The target was an anti-sigma factor antagonist.

Target sequence: MIHSTPHSHDITVVRPGVERLTAINAKTFKEEVGALVEAGAGRLVIDFKETTFLDSSGLGALTGVLKKIGHRGDLVVCGLSAEVEQLFRICRMDRVFTVYRDEASAIQALSEKA

Starting antibody Fv, numbered sequentially along each chain: VH: QVQLQESGPGLVKPSETLSLTCTVSGFSIRDYLAHWVRQAPGKGLEWLGVINGGGDPDYNTPFTSRLTISVDTSKNQFSLKLSSVTAADTAVYYCARQFNTYFDHWGQGTLVTVSS VL: EIVLTQSPDFQSVTPKEKVTITCRASQSTDAFLHWYQQKPDQSPKLLIKHDSQRVSGIPSRFSGSGSGTDFTLTINSLEAEDAATYYCQQMDFLTVTFGQGTKLEIK

Co-folded model of the target and the binder:
Amino acid sequence: MIHSTPHSHDITVVRPGVERLTAINAKTFKEEVGALVEAGAGRLVIDFKETTFLDSSGLGALTGVLKKIGHRGDLVVCGLSAEVEQLFRICRMDRVFTVYRDEASAIQALSEKA
Amino acid sequence: QVQLQESGPGLVKPSETLSLTCTVSGFSIRDYLAHWVRQAPGKGLEWLGVINGGGDPDYNTPFTSRLTISVDTSKNQFSLKLSSVTAADTAVYYCARQFNTYFDHWGQGTLVTVSS
Amino acid sequence: EIVLTQSPDFQSVTPKEKVTITCRASQSTDAFLHWYQQKPDQSPKLLIKHDSQRVSGIPSRFSGSGSGTDFTLTINSLEAEDAATYYCQQMDFLTVTFGQGTKLEIK
């Protein structure tokens, strides 16, 4: 389901692999990203470039992944559509996740952290 | 290199408006949440409020009637205005960058004294 | 609103001593807890993020632990440069909360 691409500095970019992240697929998303964390991924970028809708299950899965990686590394998001960005603001997800404009911006920012 | 620097008058008269600017470098304020935190002499840290790059602020409840936080992304700056100040507003004022749920970088702080 | 209560407010300590600082949240949340060090006349500096994760460049004598409502910062074998005030912090969706601070001084 997910598409992951490794980069330098222990960064892994993850795309959910679905246009809509909802109750139908949120558990699978959480399980597959969780497997990356268990395999030792230390820095995750979740790229929503092609995922333009989330429901409460999608948001819950995202926060669940943050909790799973939190003691081992970092998780940021990028590429939010206007609708998902508004959902993040309404639900205060922008108070929990650092959000970058796109994949390149996220990679640059994480590569510059010590 | 990420840096934040507070600037503004160090002395403000009671009942007037305290006005500060935070100039940031090494990152775009468009991409991060930015906060104001203050510390009265000998006291602890007190959160004032936050703003995003789109200019959408949230304020700590005691300050909602007096506090305005704004952003100017073209100058990579954000600012604080606190109206109707009293001696209780004498403090070191810090700006800080949020990463996830913590503050990874702080300004050096600027002391503002409220005195006649 | 979450209130963070640190203990002790103040402690006079001897170098090489093990020091334990606690932070208690007024209610349990899923929020991570973070620790900051503030030396005299300096801005705060992040030490521990996400309950227990030491930030790059922080000496291994600092450690964080805890969950739920009870969190601990430990300094194993205190050094003179560790004399500072320490703050815990959480952020929920609406507010940022700091503990009142714990001041460590060298005897």

All structures and effects on binding were computed, not measured, and reflect how a predictive model rated each interface.

The first mutant carried VH N100D in CDR-H3. Asn100 had hydrogen-bonded to the target's Thr98 through both its side chain and its backbone. The substitution was predicted to be severely damaging, and the Fv could no longer be placed reliably on the target. Aspartate has nearly the same shape as asparagine, so the likely cause was a negative charge set among backbone carbonyls and near the target's Asp74.

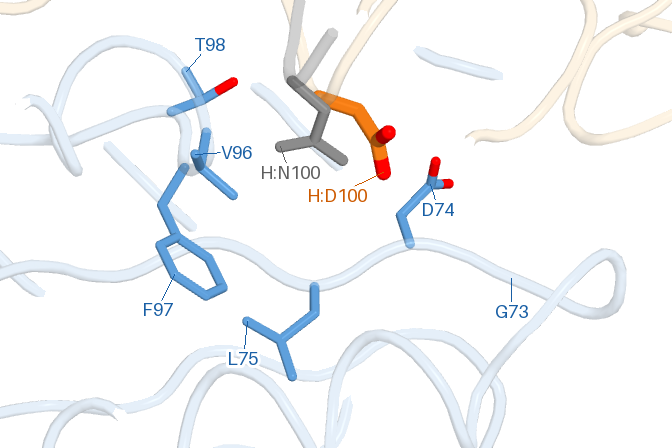
VH N100D, with the old side chain in gray, the new one in orange, and target residues including Asp74, Leu75 and Thr98 in blue. Only one of the repeated predictions is pictured each time, with dashes for its possible hydrogen bonds; only those that persist from model to model count as bonds in the text.

VL F32L changed a CDR-L1 phenylalanine that lay against the target's Lys67. This mutant came out far behind the starting design in the prediction. It yielded no dependable model of the complex, so the contacts could not explain why leucine cost so much.

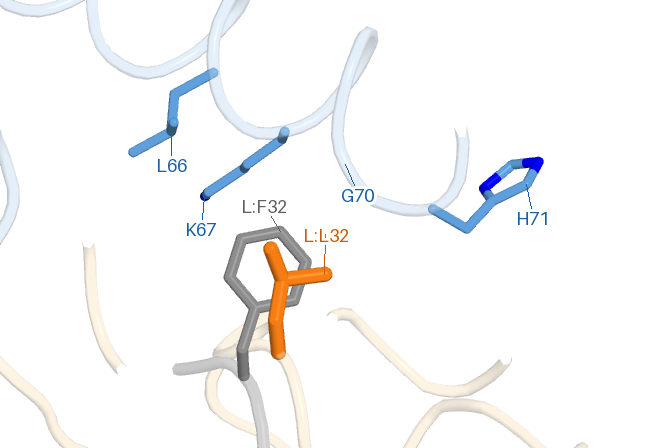
VL F32L beside target residues Leu66, Lys67, Gly70 and His71.

VH G54Y added a side chain in CDR-H2, where Gly54 had made no consistent contact with the target. It was predicted to improve binding, and the mutant became the current lead. Tyr54 rested against the target's Glu85 and Arg89 and hydrogen-bonded to Glu85. The gain probably came from reaching a helix surface that glycine had left uncovered.

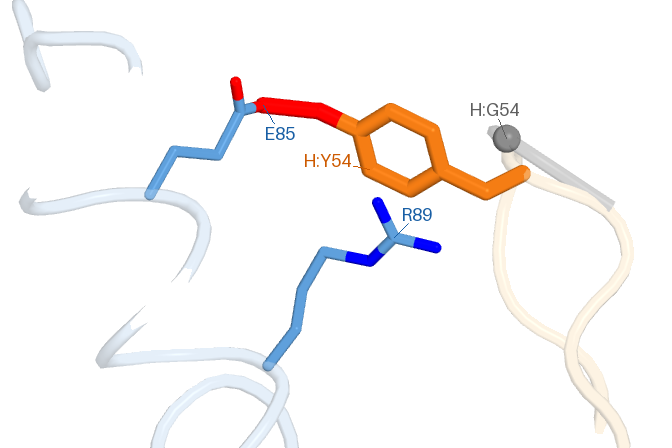
VH G54Y with the target's Glu85 and Arg89.

On that background, VL F32E replaced the ring that now contacted the target's Leu66, Lys67 and Gly70. The substitution was predicted to be tolerated, without a gain, and was not kept. Glu32 only grazed Leu66. Elsewhere, VH Val50 and Thr101 gained contacts with the target's Arg95 and Val96, respectively, and VH Asn100 traded hydrogen bonds to the target backbone for one to Asp74. The ring thus seemed dispensable in this background. Glutamate may suit the neighborhood of a lysine better than leucine does, but no salt bridge appeared to support that idea.

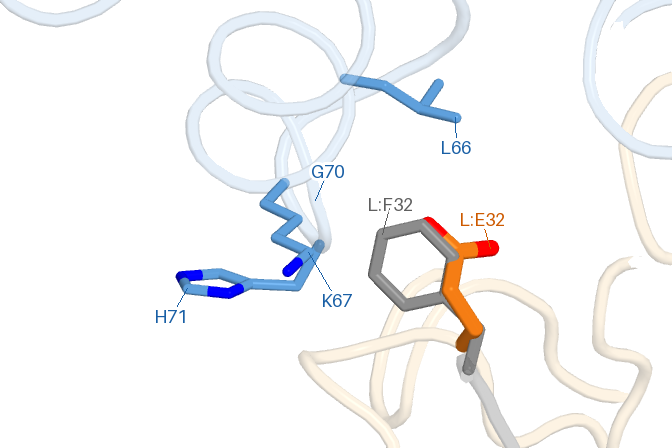
VL F32E and the target's Leu66, Lys67, Gly70 and His71.

In CDR-H3, VH F99D altered a residue nestled against the target's Asp74, Val76, Thr98 and Lys113. The mutant was predicted to bind far more weakly than the current lead, and its position on the target became uncertain. Aspartate presumably gave up the broad nonpolar contact of the ring while bringing a like charge toward Asp74.

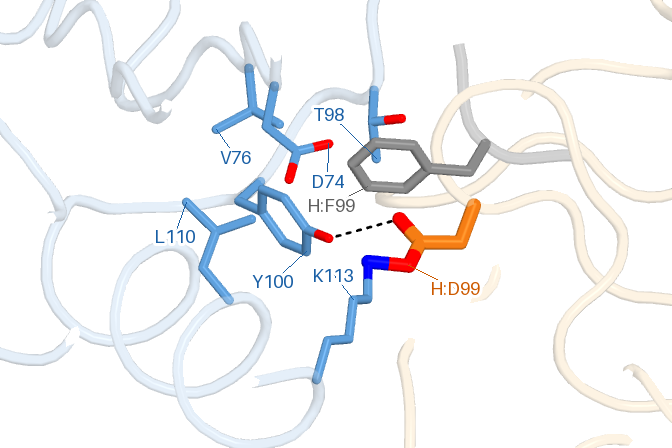
VH F99D among target residues including Asp74, Val76, Thr98 and Lys113.

VL D30E lengthened an acidic CDR-L1 side chain that had only brushed the target's Lys67. It came out level in the prediction, leaving the current lead in place. Glu30 made fuller contact with Lys67 but formed no salt bridge, and the extra reach apparently added little.

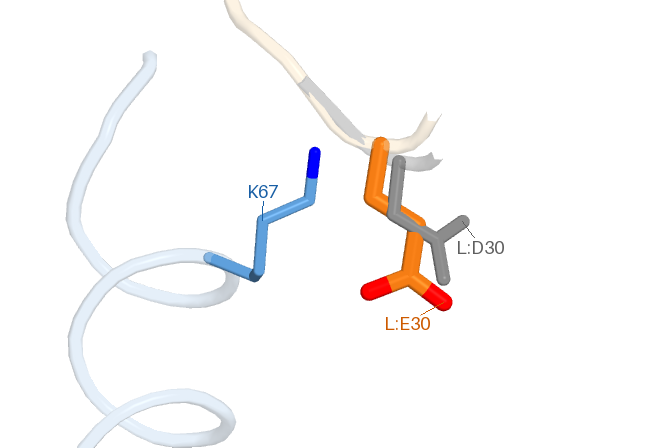
VL D30E next to the target's Lys67.

VH N100W put tryptophan in place of the asparagine, which in the current lead hydrogen-bonded to the target backbone at Leu75 and Thr98 and to the Thr98 side chain. This mutant was far inferior by the score. No credible bound arrangement emerged, suggesting that an indole was too bulky for a spot where CDR-H3 ran so close to the target's main chain.

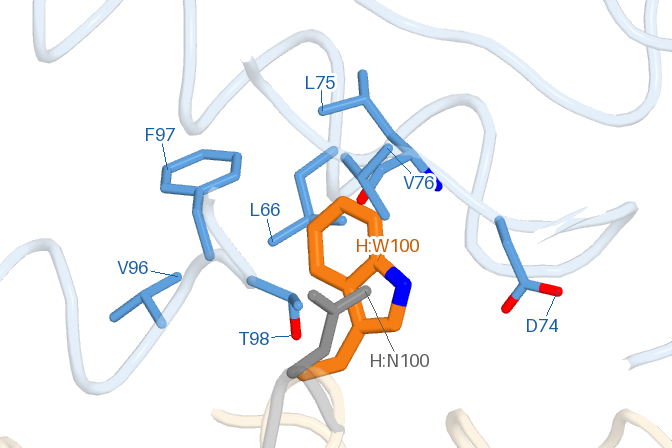
VH N100W laid onto the earlier design's pose, with target residues including Leu75, Val96, Phe97 and Thr98.

VH L33N exchanged a CDR-H1 leucine, which leaned on the target's Arg95, for a polar residue of similar size. The substitution was predicted to be advantageous and joined G54Y in the current lead. Asn33 hydrogen-bonded to the backbone of the target's Asp94. Meanwhile, the target's Arg95 gained contact with VH Val50 and a hydrogen bond to the VH Asp56 backbone, and lost one to the VL Phe93 backbone. An amide probably suited this loop because it could pair with main-chain groups that leucine could only cover.

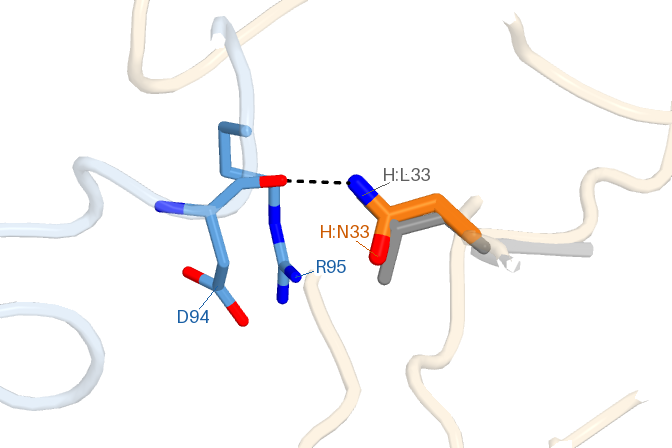
VH L33N with the target's Asp94 and Arg95.

The neighboring substitution, VH Y32K, replaced a tyrosine that sat against the target's Thr98 and Tyr100 and hydrogen-bonded to the latter. It was predicted to impair binding and was dropped. Lys32 kept the Thr98 contact and a hydrogen bond to Tyr100, but no longer packed against that tyrosine. A flexible chain was likely a poor substitute for the flat face of a ring.

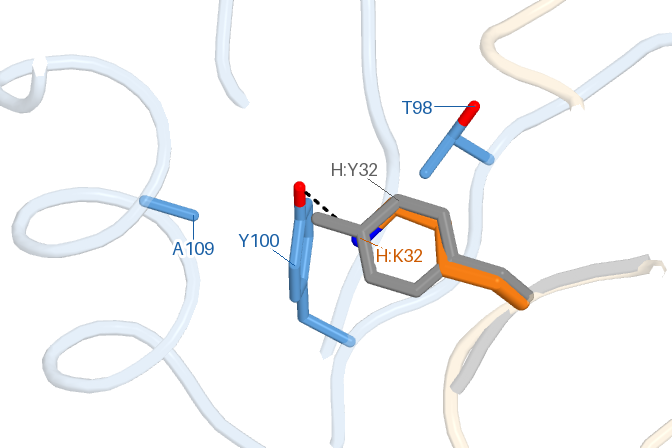
VH Y32K near target residues Thr98, Tyr100 and Ala109.

In CDR-L2, VL Q53L removed a glutamine that hydrogen-bonded to the backbone of the target's Arg72. The mutant came out ahead in the prediction and became the current lead. Leu53 settled against the target's His71. An exposed hydrogen bond competes with water, so nonpolar contact with this helix may have been worth more than the bond it replaced.

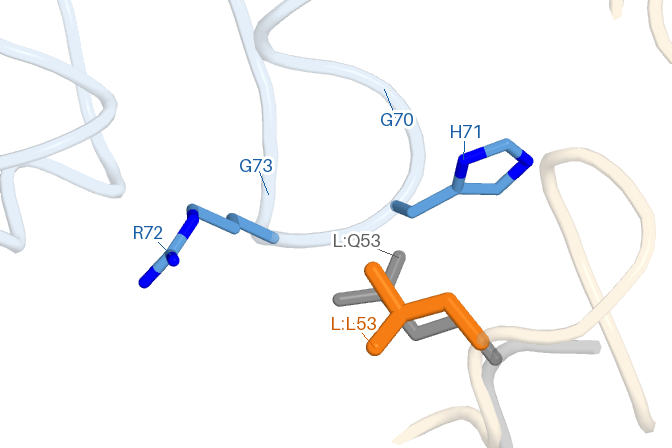
VL Q53L alongside the target segment from Gly70 to Gly73.

VL M91W enlarged a CDR-L3 residue that had made only glancing contact with the target's Arg95. Predicted binding was essentially unchanged, and methionine was retained. Trp91 pressed against the target's Arg95 and Val96, and VH Asn33 gained a hydrogen bond to Arg95, but VL Phe93 lost its contact with the target's Arg92. The gains and the loss may have canceled.

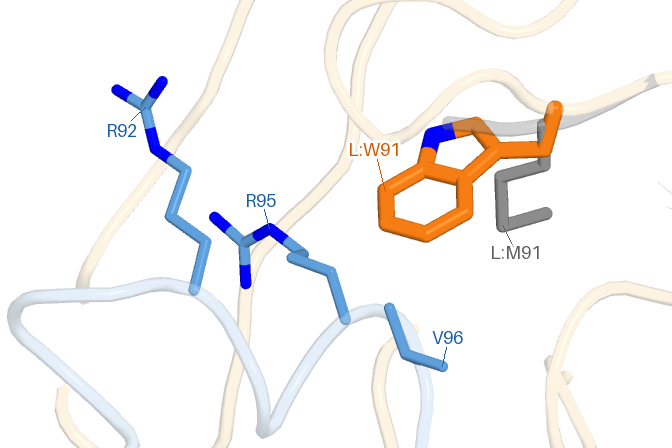
VL M91W with target residues Arg92, Arg95 and Val96.

VH N100R introduced a long, positive side chain where asparagine had hydrogen-bonded to the target's Leu75 and Thr98. It was predicted to impair binding drastically, and the complex could not be modelled with confidence. Although the target's Asp74 offered an opposite charge nearby, arginine probably needed more room than the site allowed.

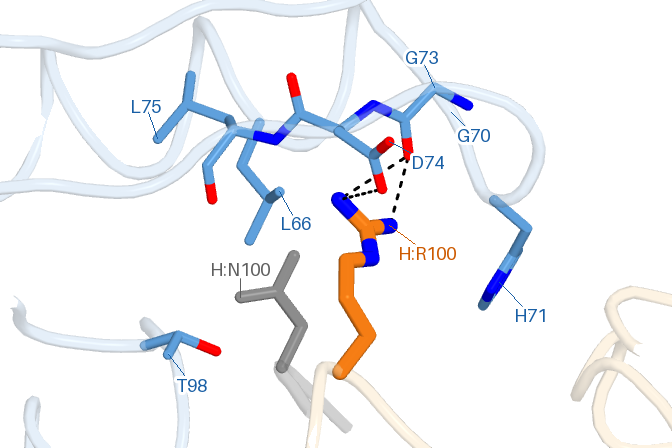
VH N100R amid target residues including Gly70, Asp74, Leu75 and Thr98.

VH Y54R replaced the tyrosine that covered the target's Glu85 and Arg89 and hydrogen-bonded to Glu85. By the score, the mutant was on a par with the current lead, which kept tyrosine. Arg54 lay along Arg89 despite their like charges. The Glu85 contacts disappeared, as did a hydrogen bond from VH Asn52 to the target's Asp94 and a salt bridge from VH Asp56 to Arg89. Packing a large side chain against Arg89 may have been what mattered, though the contacts did not explain why these losses cost so little.

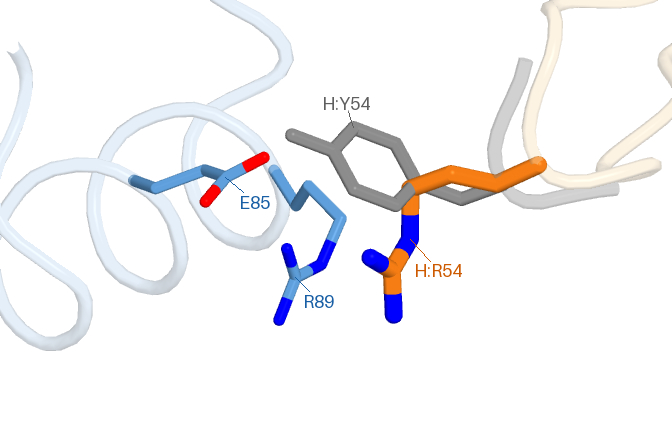
VH Y54R beside the target's Glu85 and Arg89.

VH N100S shortened the side chain that bonded to the target's Leu75 and Thr98. Serine was predicted to be tolerated but offered no advantage, so asparagine stayed. Ser100 kept only the hydrogen bond from its own backbone to Thr98, and VH Tyr102 lost its bond to the target's Asp74. Set beside aspartate, tryptophan and arginine, this result suggested that being small and uncharged mattered more here than the full set of amide hydrogen bonds.

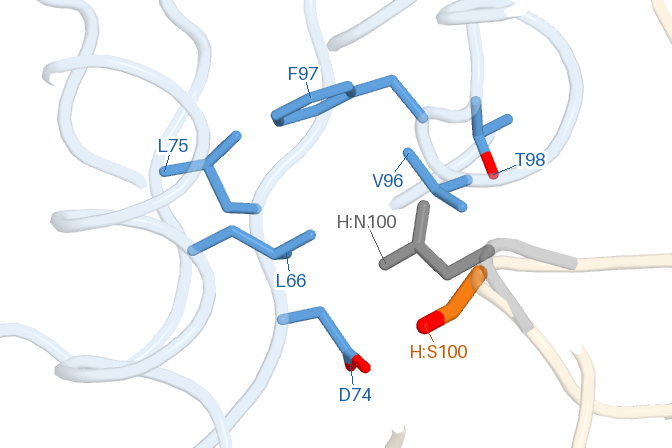
VH N100S with target residues including Asp74, Leu75 and Thr98.

Also in CDR-H3, VH Q98S trimmed a glutamine that hydrogen-bonded to the backbone of the target's Arg95. The mutant was superior by the score and took over as the current lead. Ser98 itself scarcely reached the target's Thr98, and VH Phe99 lost contact with that residue. However, VH Asn33 now both lay against Arg95 and hydrogen-bonded to it. The benefit may therefore have been indirect, with the smaller residue leaving room for CDR-H1 to engage the target loop.

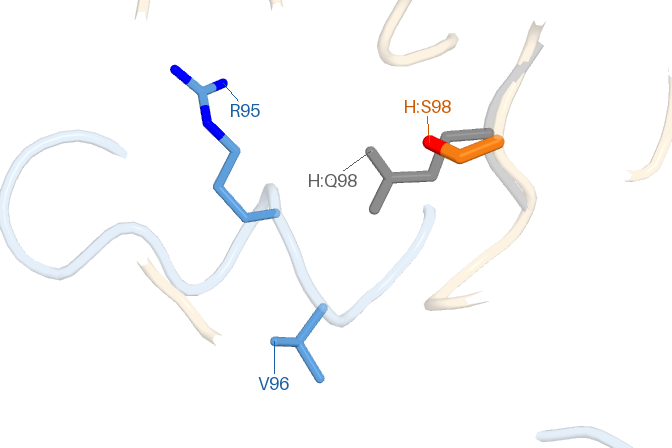
VH Q98S near the target's Arg95 and Val96.

VH N33F placed an aromatic ring where asparagine engaged the target's Asp94 backbone and Arg95. The mutant fell far behind in the prediction and gave no trustworthy binding mode. Phenylalanine could not make the amide's hydrogen bonds, but neither could the original leucine, which had supported a bound model. Crowding by the larger, rigid ring was the likelier reason for so steep a drop.

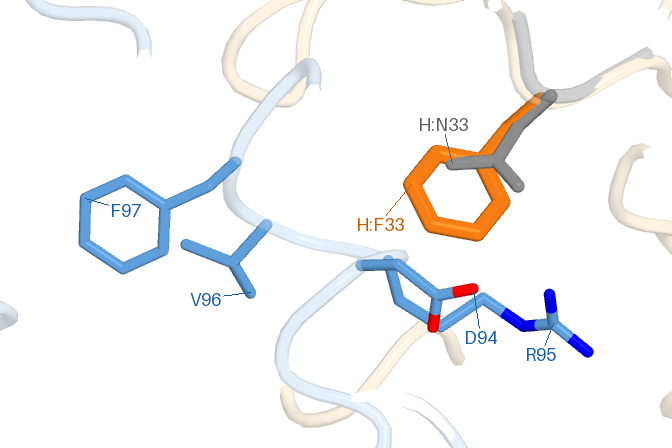
VH N33F laid onto the earlier design's pose, with target residues Asp94 to Phe97.

The best design of the series combined VH L33N/G54Y/Q98S with VL Q53L. It was predicted to bind far more tightly than the starting Fv, and its interface was modelled with confidence.

Final sequence: VH: QVQLQESGPGLVKPSETLSLTCTVSGFSIRDYNAHWVRQAPGKGLEWLGVINGYGDPDYNTPFTSRLTISVDTSKNQFSLKLSSVTAADTAVYYCARSFNTYFDHWGQGTLVTVSS VL: EIVLTQSPDFQSVTPKEKVTITCRASQSTDAFLHWYQQKPDQSPKLLIKHDSLRVSGIPSRFSGSGSGTDFTLTINSLEAEDAATYYCQQMDFLTVTFGQGTKLEIK

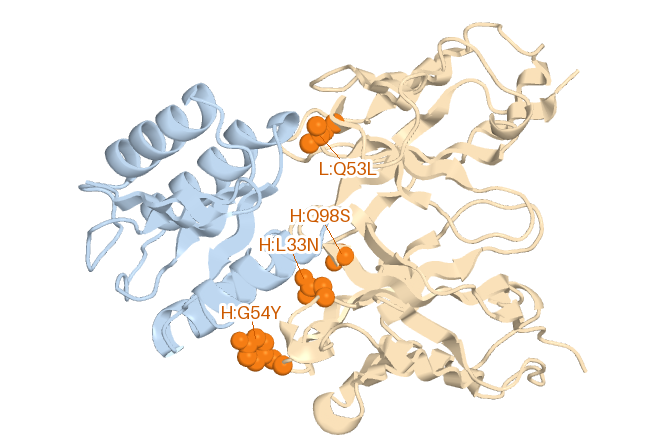
The whole final complex, with the target in pale blue, the binder in pale orange, and the side chains of VH L33N/G54Y/Q98S and VL Q53L as orange spheres.

Taken together, the predictions favored a binder that fitted CDR-H3 closely against the target around Asp74, Leu75, Val76 and Thr98. That meant a small, neutral residue at VH position 100, either asparagine or serine, with the aromatic rings of VH Phe99 and Tyr32 covering the adjacent surface. At the target's Asp94 and Arg95, they favored a compact hydrogen-bonding residue at VH position 33 together with a small one at VH position 98. On the flanking helices, they favored a large side chain at VH position 54 to reach the target's Arg89, and leucine at VL position 53 against the target's His71 and Arg72.

Salt bridges surrounded these contacts in the model, although no substitution tested them directly: VH Asp56 paired with the target's Arg89, VH Asp58 with its Arg92 and Arg95, VH Asp104 with its Lys113, and VL Lys49 with its Asp74. Larger residues at VL positions 30 and 91 brought no predicted gain. The changes to avoid, by these predictions, were charge or bulk at VH position 100, aspartate at VH position 99, phenylalanine at VH position 33, lysine at VH position 32, and leucine at VL position 32, even though glutamate was tolerated there.